The target is an XRE family transcriptional regulator from Cyanophyceae, possibly just one domain of it. The binding site spans helices and loops, mixing charged side chains with hydrophobic ones.

Target sequence: MYASLPRRQRKRHHRVDEIKVLPLEPSEFCKRWVDMPPEERGYYKVCVKAPAAATGLSERTVQGWGKNFEKRPDYVLNILRKEDILNQIRKLVLPPDAIKE

Starting antibody Fv: VH: QVQLLESGGKLVKPGGSLRLSCAASGFNIGNYPMIWIRQAPGKGLEWISYIGAQINVTIYADSLMGRFTISRDNAKNSLYLQMNSLRTEDTAVYYCARRYYDPSSKDRHRRYIEHWGQGTLVTVSS VL: DIVMTQSPLSLPVTPGEPASISCRSSQSLLNSNGYSNLEWYLQKPGQSPQLLIYLVSKRFSGVPDRFSGSGSGTDFTLKISRVEAEDAGVYYCMQSGGLPYTFGGGTKVEIK

Modelled complex:
């Protein structure tokens, strides 16, 4: 009956879609933005907080995605990519006081 | 030059609430991990709360039992500590601090506290 | 929680003499990449703490080379080769290798 799970059809190439829609897995989001080395004791506990803060979902919900977040819903990938882009832009912003000098 | 200036410390009765502020200058407070550390009179230092750079990941010492909330207002370039259900053992000087963070960082092992405010005294007494 | 134990609690020192402060952690601070996040802070009388040493042995910018840190695993030492009057204050070790981050109880260095 089902040969595979339903899949999003392959989109036609569109410049806007290419720029804005590059999915980002929660584990990779954590590697980029969690301010802690992965080998530190307590890393997973902090990692759970990062996608929760970025998506507005509860920590309990994010914990349900598994240790590597493999069971995450597909819709969070674009949210995390957008937050990643915003964070990259925020890193480039000068402090307000620095501009006056 | 980086500066941190705490305010809001005062005498409060047990069970009361108080919000501490920390005004930052010389840097964008949203780009650095920020922490609160306290020191009871004549005692040592205690780390109590943390808010992450870029995203608002918050972490608290278990001893706070959920009574305190750290937050940040980037438009005012300020850090806050909301303290509820205050107890006499919360009497301390409260420091805000900026942790080392290199925005281009490949290395997360350098996590020392490089900038401290002057502290603000909270006294909880009946 | 990682308990950080400092000794001595009080250390009177004659100017020009060496000083040594011990810090012991209740579990190893060595992570899998070979780093130990152990720091030393000085709080001079009436002042906020200031960073002296990070990653066990690295001097923070502007810290005189009479300050040195050493150790591994659970045992760490701060040494001052020739104590000066300005070195008076309370020294704290701190671990930042695992949450919650914890400080030692402090060692008060007094100038005799």
């Amino acid at each position: 009956m089902y040969a595979s799970l339903p899949r999003r059809q392959r989109k036609r190439h569109h410049r806007v879609d290419e720029i804005k829609v590059l999915p980002l897995e929660p584990s990779e989001f954590c590697k980029r933005w969690v301010d802690m080395p992965p080998e530190e004791r307590g890393y997973y506990k902090v990692c759970v907080k990062a996608p929760a803060a970025a998506t507005g979902l509860s920590e309990r919900t994010v914990q349900g995605w598994g240790k590597n977040f493999e069971k995450r819903p597909d819709y969070v990938l674009n949210i995390l990519r957008k937050e990643d882009i915003l964070n990259q832009i925020r890193k480039l912003v000068l402090p307000p006081d620095a501009i006056k000098e | 030059q980086v500066q941190l200036l705490e305010s809001g410390g005062k005498l409060v009765k047990p069970g009361g609430s108080l919000r501490l502020s920390c005004a930052a200058s010389g840097f964008n407070i949203g780009n650095y991990p920020m922490i609160w550390i306290r020191q009871a009179p004549g005692k040592g230092l205690e780390w109590i709360s943390y808010i992450g750079a870029q995203i608002n990941v918050t972490i608290y010492a278990d001893s706070l039992m959920g009574r305190f909330t750290i937050s940040r207002d980037n438009a005012k370039n300020s850090l806050y500590l909301q303290m509820n259900s205050l107890r006499t053992e919360d009497t301390a000087v409260y420091y805000c601090a900026r942790r080392y963070y290199d925005p281009s960082s490949k290395d997360r092992h350098r996590r020392y506290i490089e900038h401290w405010g002057q502290g603000t005294l909270v006294t909880v007494s009946s | 929680d990682i308990v950080m134990t400092q000794s001595p609690l009080s250390l009177p020192v004659t100017p020009g003499e060496p000083a040594s402060i011990s810090c012991r952690s209740s579990q190893s601070l060595l992570n899998s990449n070979g780093y130990s996040n152990l720091e030393w802070y000085l709080q001079k009388p009436g002042q906020s703490p200031q960073l002296l040493i990070y990653l066990v042995s690295k001097r923070f910018s502007g810290v005189p080379d009479r300050f040195s840190g050493s150790g591994s695993g659970t045992d760490f030492t701060l040494k001052i080769s020739r104590v000066e009057a300005e070195d008076a204050g309370v020294y704290y070790c701190m671990q930042s290798g695992g949450l919650p981050y914890t400080f030692g109880g402090g060692t008060k260095v007094e100038i005799k």

All structures and outcomes here are computed predictions, not assay measurements. Numbering is sequential along each chain. Antibody residues carry a VH or VL label, and unlabelled residues belong to the target. Each design modifies the current lead, which is initially the starting antibody.

## Design 1

Q: Do the swaps VH G26R/I55V and VL G98F strengthen, weaken or preserve binding?

A: They weaken it, by this estimate. VH Arg26 adds hydrogen bonds to Asp97 and a salt bridge to Glu101, but sits near the like-charged Lys100. In CDR-H2, VH Val55 keeps Ala50 and trades Phe29 for Trp33, while VL Phe98 only grazes Glu40. Charge repulsion may contribute, though no swap is tested alone.

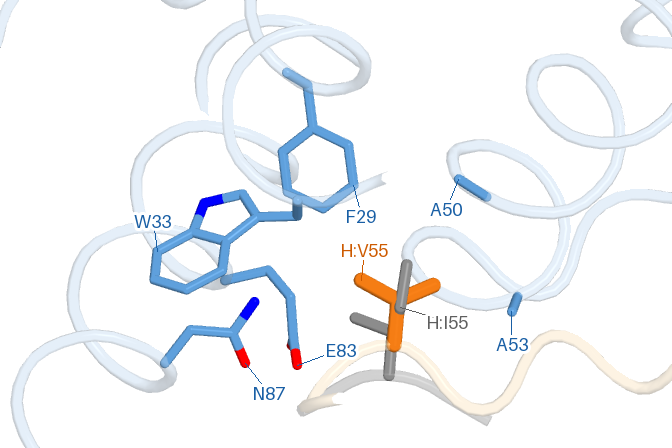
VH I55V is shown near Phe29, Trp33 and Ala50, with the old side chain gray, the new one orange and target residues blue. In every panel, a dashed line is a polar contact in that particular model; the description keeps to bonds found in a majority of the models.

## Design 2

Q: Is binding impaired by VH R108N and VL G97E?

A: No, predicted binding is roughly preserved. In CDR-H3, VH Asn108 loses the arginine's contact with Pro37 and its hydrogen bond to the Val34 backbone. The pose shifts, and new hydrogen bonds may compensate, including one between the backbones of VL Glu97 and Arg41.

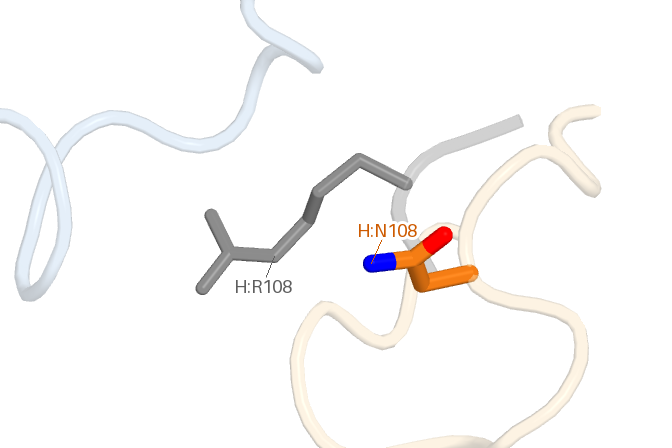
VH R108N is shown with the old binder overlaid on the new pose and no target residue close enough to draw.

## Design 3

Q: How do VH N28T/Q54V and VL G98D affect the bound state?

A: The modelled bound state is stabilised, making this the current lead. In a shifted pose, VH Thr28 in CDR-H1 rests against Leu94 and Pro95 and hydrogen-bonds to Pro95 and Asp97, where asparagine made only glancing contact. VH Val54 keeps Trp33 and exchanges Asn87 for Lys91. In CDR-L3, VL Asp98 forms a salt bridge to Lys45 that glycine could not offer. Any of these could contribute.

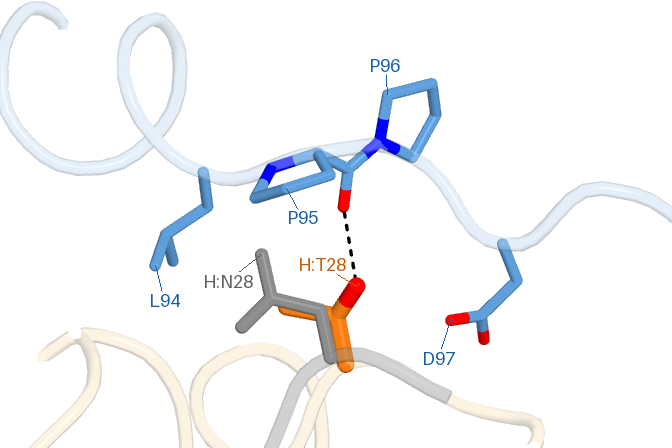
VH N28T is shown beside Leu94, Pro95 and Asp97, with the old binder overlaid on the new pose.

## Design 4

Q: Is the version with VH V57Y and VL D98R a better binder than the current lead?

A: No, it is predicted to be far poorer, and is dropped. VH Tyr57 gives up Ala50 but reaches Val34, Val46 and Asp35. VL Arg98 loses the Lys45 salt bridge and finds no stable partner. Reversing the charge near a lysine is a plausible cause, although the bulky tyrosine may also matter.

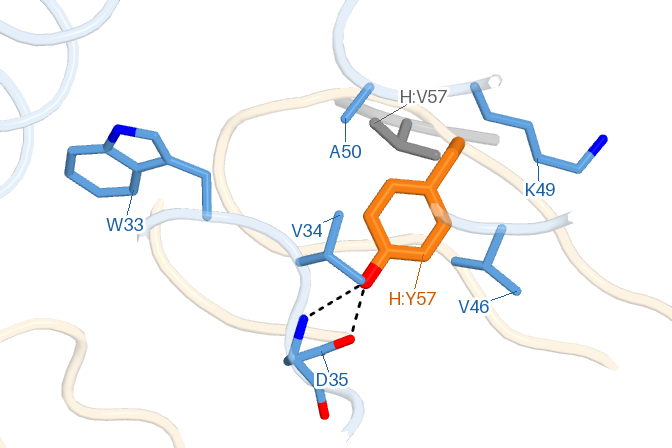
VH V57Y is shown among Val34, Asp35, Val46, Lys49 and Ala50.

## Design 5

Q: Do VH H109L and VL L30I improve on the current lead?

A: No, predicted binding is on a par. VH His109 only brushes Pro37 and Glu40, and leucine makes no lasting contact. VL position 30 skims Arg41 with either side chain, so little seems to be at stake.

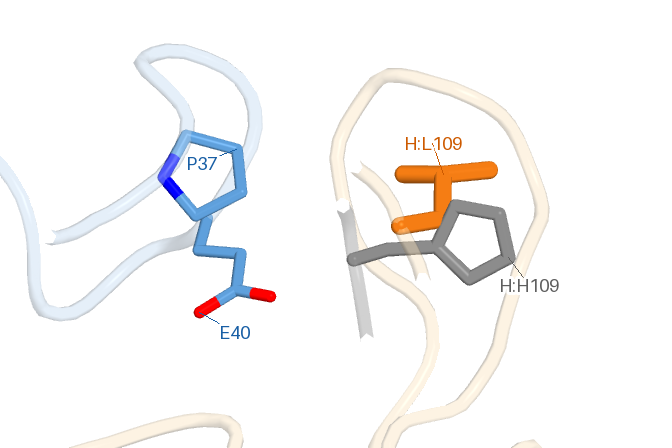
VH H109L is shown near Pro37 and Glu40.

## Design 6

Q: Does VL G97T strengthen, weaken or preserve binding?

A: It roughly preserves it, by this estimate. VL Thr97 leans against Arg41, but the glycine's backbone hydrogen bond to Gly42 disappears, as does VH Arg111's contact with Pro37. Gain and losses may cancel, and the current lead stays.

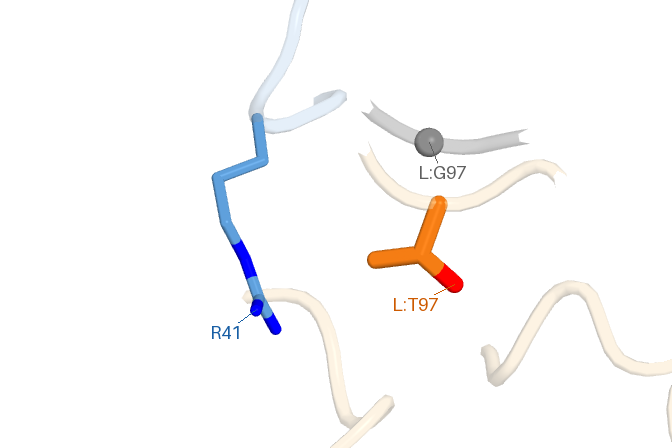
VL G97T is shown beside Arg41.

## Design 7

Q: Is binding impaired by VH T28K/V57I/Y101L?

A: Yes, it is predicted to be impaired. VH Lys28 loses threonine's contact with Leu94 and its hydrogen bond to the Pro95 backbone. VH Ile57 still meets Lys49 and Ala50, and VH Leu101 still meets Asp35. That makes position 28 the likeliest cause, without isolating it.

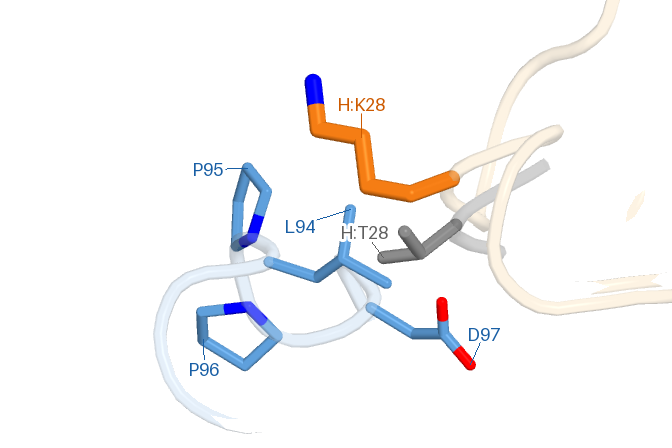
VH T28K is shown beside Leu94, Pro95 and Asp97.

## Design 8

Q: What does VH Y101F do to the bound state?

A: The modelled bound state is essentially unaltered. In CDR-H3, VH Phe101 lies against Asp35 just as tyrosine does, suggesting that the hydroxyl adds little. The swap is not kept.

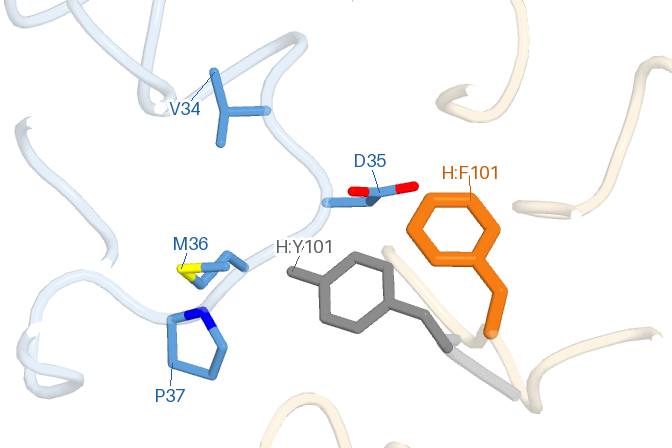
VH Y101F is shown beside Val34, Asp35, Met36 and Pro37.

## Design 9

Q: Do VH Y100L and VL L29F make a better binder than the current lead?

A: No, the two designs are predicted to be on par. VH position 100 has no stable target contact before or after, and VL Phe29, like leucine, only grazes Arg41. Both positions appear peripheral.

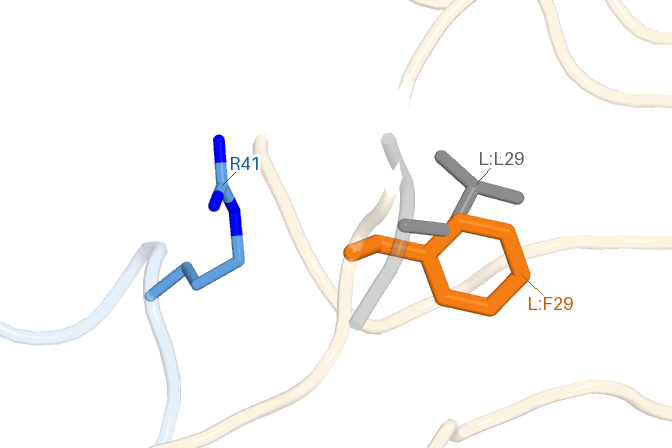
VL L29F is shown near Arg41.

## Design 10

Q: Compared with the current lead, does VH D102N improve binding?

A: No, computed binding is about level. Neither aspartate nor asparagine holds a target contact here, which probably explains why removing the charge matters so little.

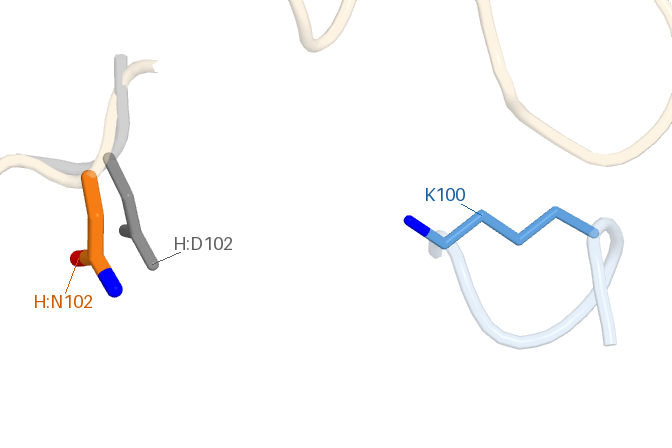
VH D102N is shown with Lys100.

## Design 11

Q: Do VH V57S/Y101N and VL N31W strengthen, weaken or preserve binding?

A: They weaken it greatly, by this estimate. VH Ser57 lets go of Lys49 and Ala50, and VH Asn101 lets go of Asp35. In CDR-L1, VL Trp31 extends asparagine's Glu40 contact to Glu39 and Arg41. The small polar replacements may leave gaps that outweigh this, though the tryptophan could itself be a poor fit.

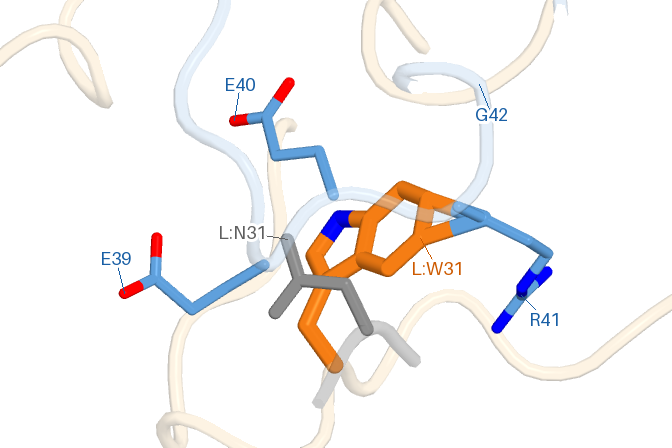
VL N31W is shown beside Glu39, Glu40 and Arg41.

## Design 12

Q: Is binding impaired by VH T28N/V54M and VL S32R?

A: Yes, the prediction is weaker binding. VH Asn28 keeps threonine's hydrogen bonds but not its close fit against Leu94 and Pro95. VH Met54 touches Trp33 and Lys91 as valine does, while VL Arg32 loses serine's hydrogen bond to the Glu39 backbone. Either loss could matter.

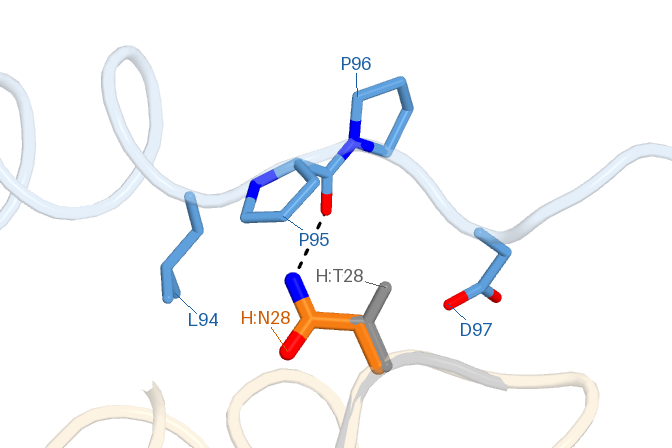
VH T28N is shown beside Leu94, Pro95 and Asp97.

## Design 13

Q: How would you characterise the impact of VH Y101R and VL G97S on the bound state?

A: It is predicted to be stabilised, and this design becomes the current lead. VH Arg101 turns simple contact with Asp35 into a salt bridge, despite the nearby positive Lys91. VL Ser97 touches Arg41 while keeping the backbone bond to Gly42 that threonine lost. Other VH contacts with Asp35 lapse, but VH Arg108 gains hydrogen bonds to the Lys31 and Val34 backbones. Charge pairing plausibly helps, though the two swaps cannot be separated.

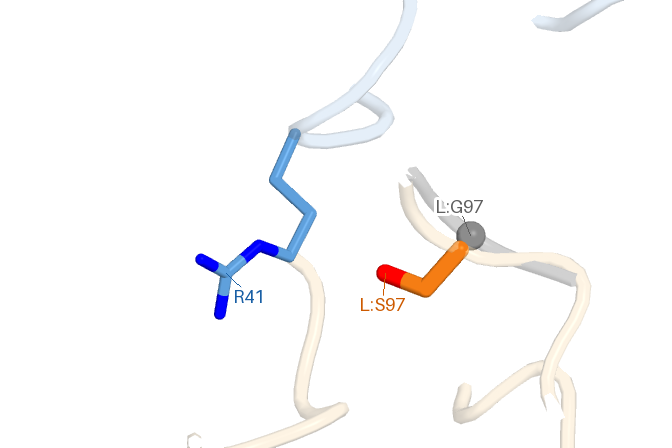
VL G97S is shown beside Arg41.

## Design 14

Q: Is the VH G52M version a better binder than the current lead?

A: Yes, it is the better binder in the model and takes over as the current lead. Glycine at this CDR-H2 position has no stable contact, whereas VH Met52 reaches Val34, probably filling space against a hydrophobic surface. VH Arg108 also gains a salt bridge to Asp35, while VL Ser97 slips off Arg41. As the only swap, it earns the credit.

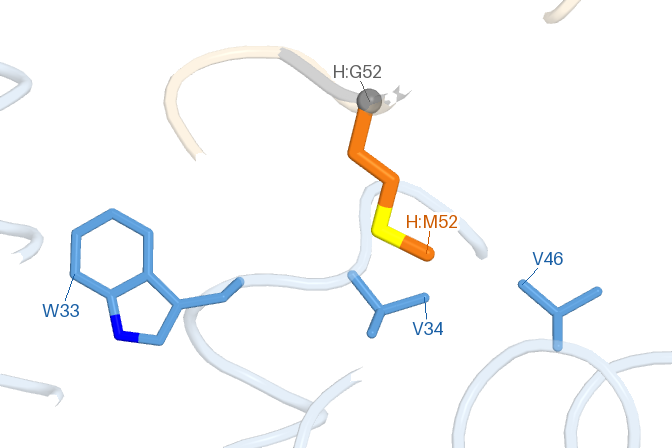
VH G52M is shown near Trp33, Val34 and Val46.

## Design 15

Q: Does VL L99E improve binding over the current lead?

A: No, expected binding is on a par. VL Glu99 keeps leucine's contact and backbone hydrogen bond with Lys45, but loses Val46 and forms no salt bridge. Elsewhere, VH Asn31 gains a hydrogen bond to Asp97 and VH Arg108 loses its bridge to Asp35. A nearby lysine apparently does not guarantee that an acid will help.

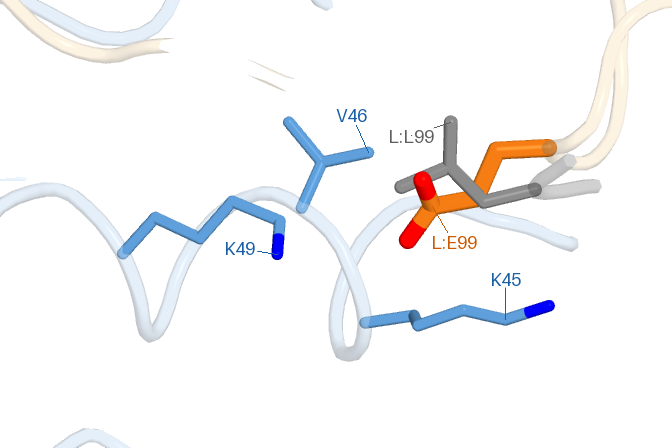
VL L99E is shown near Lys45, Val46 and Lys49.

## What this target wants

Design 14 is the best overall, carrying VH N28T/G52M/Q54V/Y101R and VL G97S/G98D. It is predicted to bind far better than the starting antibody, with a confidently modelled interface.

Final sequence: VH: QVQLLESGGKLVKPGGSLRLSCAASGFTIGNYPMIWIRQAPGKGLEWISYIMAVINVTIYADSLMGRFTISRDNAKNSLYLQMNSLRTEDTAVYYCARRYRDPSSKDRHRRYIEHWGQGTLVTVSS VL: DIVMTQSPLSLPVTPGEPASISCRSSQSLLNSNGYSNLEWYLQKPGQSPQLLIYLVSKRFSGVPDRFSGSGSGTDFTLKISRVEAEDAGVYYCMQSSDLPYTFGGGTKVEIK

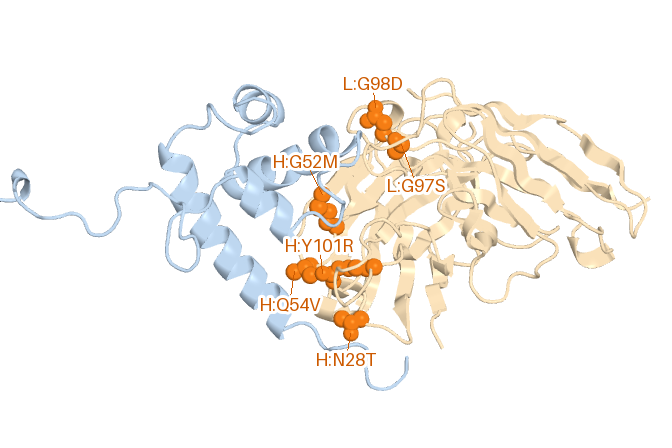
The final complex is shown with the target pale blue, the binder pale orange and side chains that differ from the start as orange spheres.

The predictions favor complementary charges that actually pair: VH Arg101 and VH Arg108 with Asp35, VH Arg111 with Glu40, and VL Asp98 with Lys45. They also favor hydrophobic side chains across CDR-H2, with VH Met52 on Val34, VH Val54 on Arg90 and Lys91, VH Ile55 on Trp33, and VH Val57 on Lys49 and Ala50. Of the gains, only the methionine's is isolated.

At the Leu94 to Asp97 loop, VH Thr28 offers both a close fit and hydrogen bonding. Along the Glu39 to Gly42 stretch, small polar residues such as VL Ser32 and VL Ser97 bond to the target backbone.

On the evidence of combined swaps, the predictions argue against arginine or phenylalanine at VL 98, lysine or asparagine at VH 28, tyrosine or serine at VH 57, and asparagine at VH 101. The swaps tried at loosely engaged positions, such as VH 100 and 102 or VL 29 and 30, bring no predicted benefit.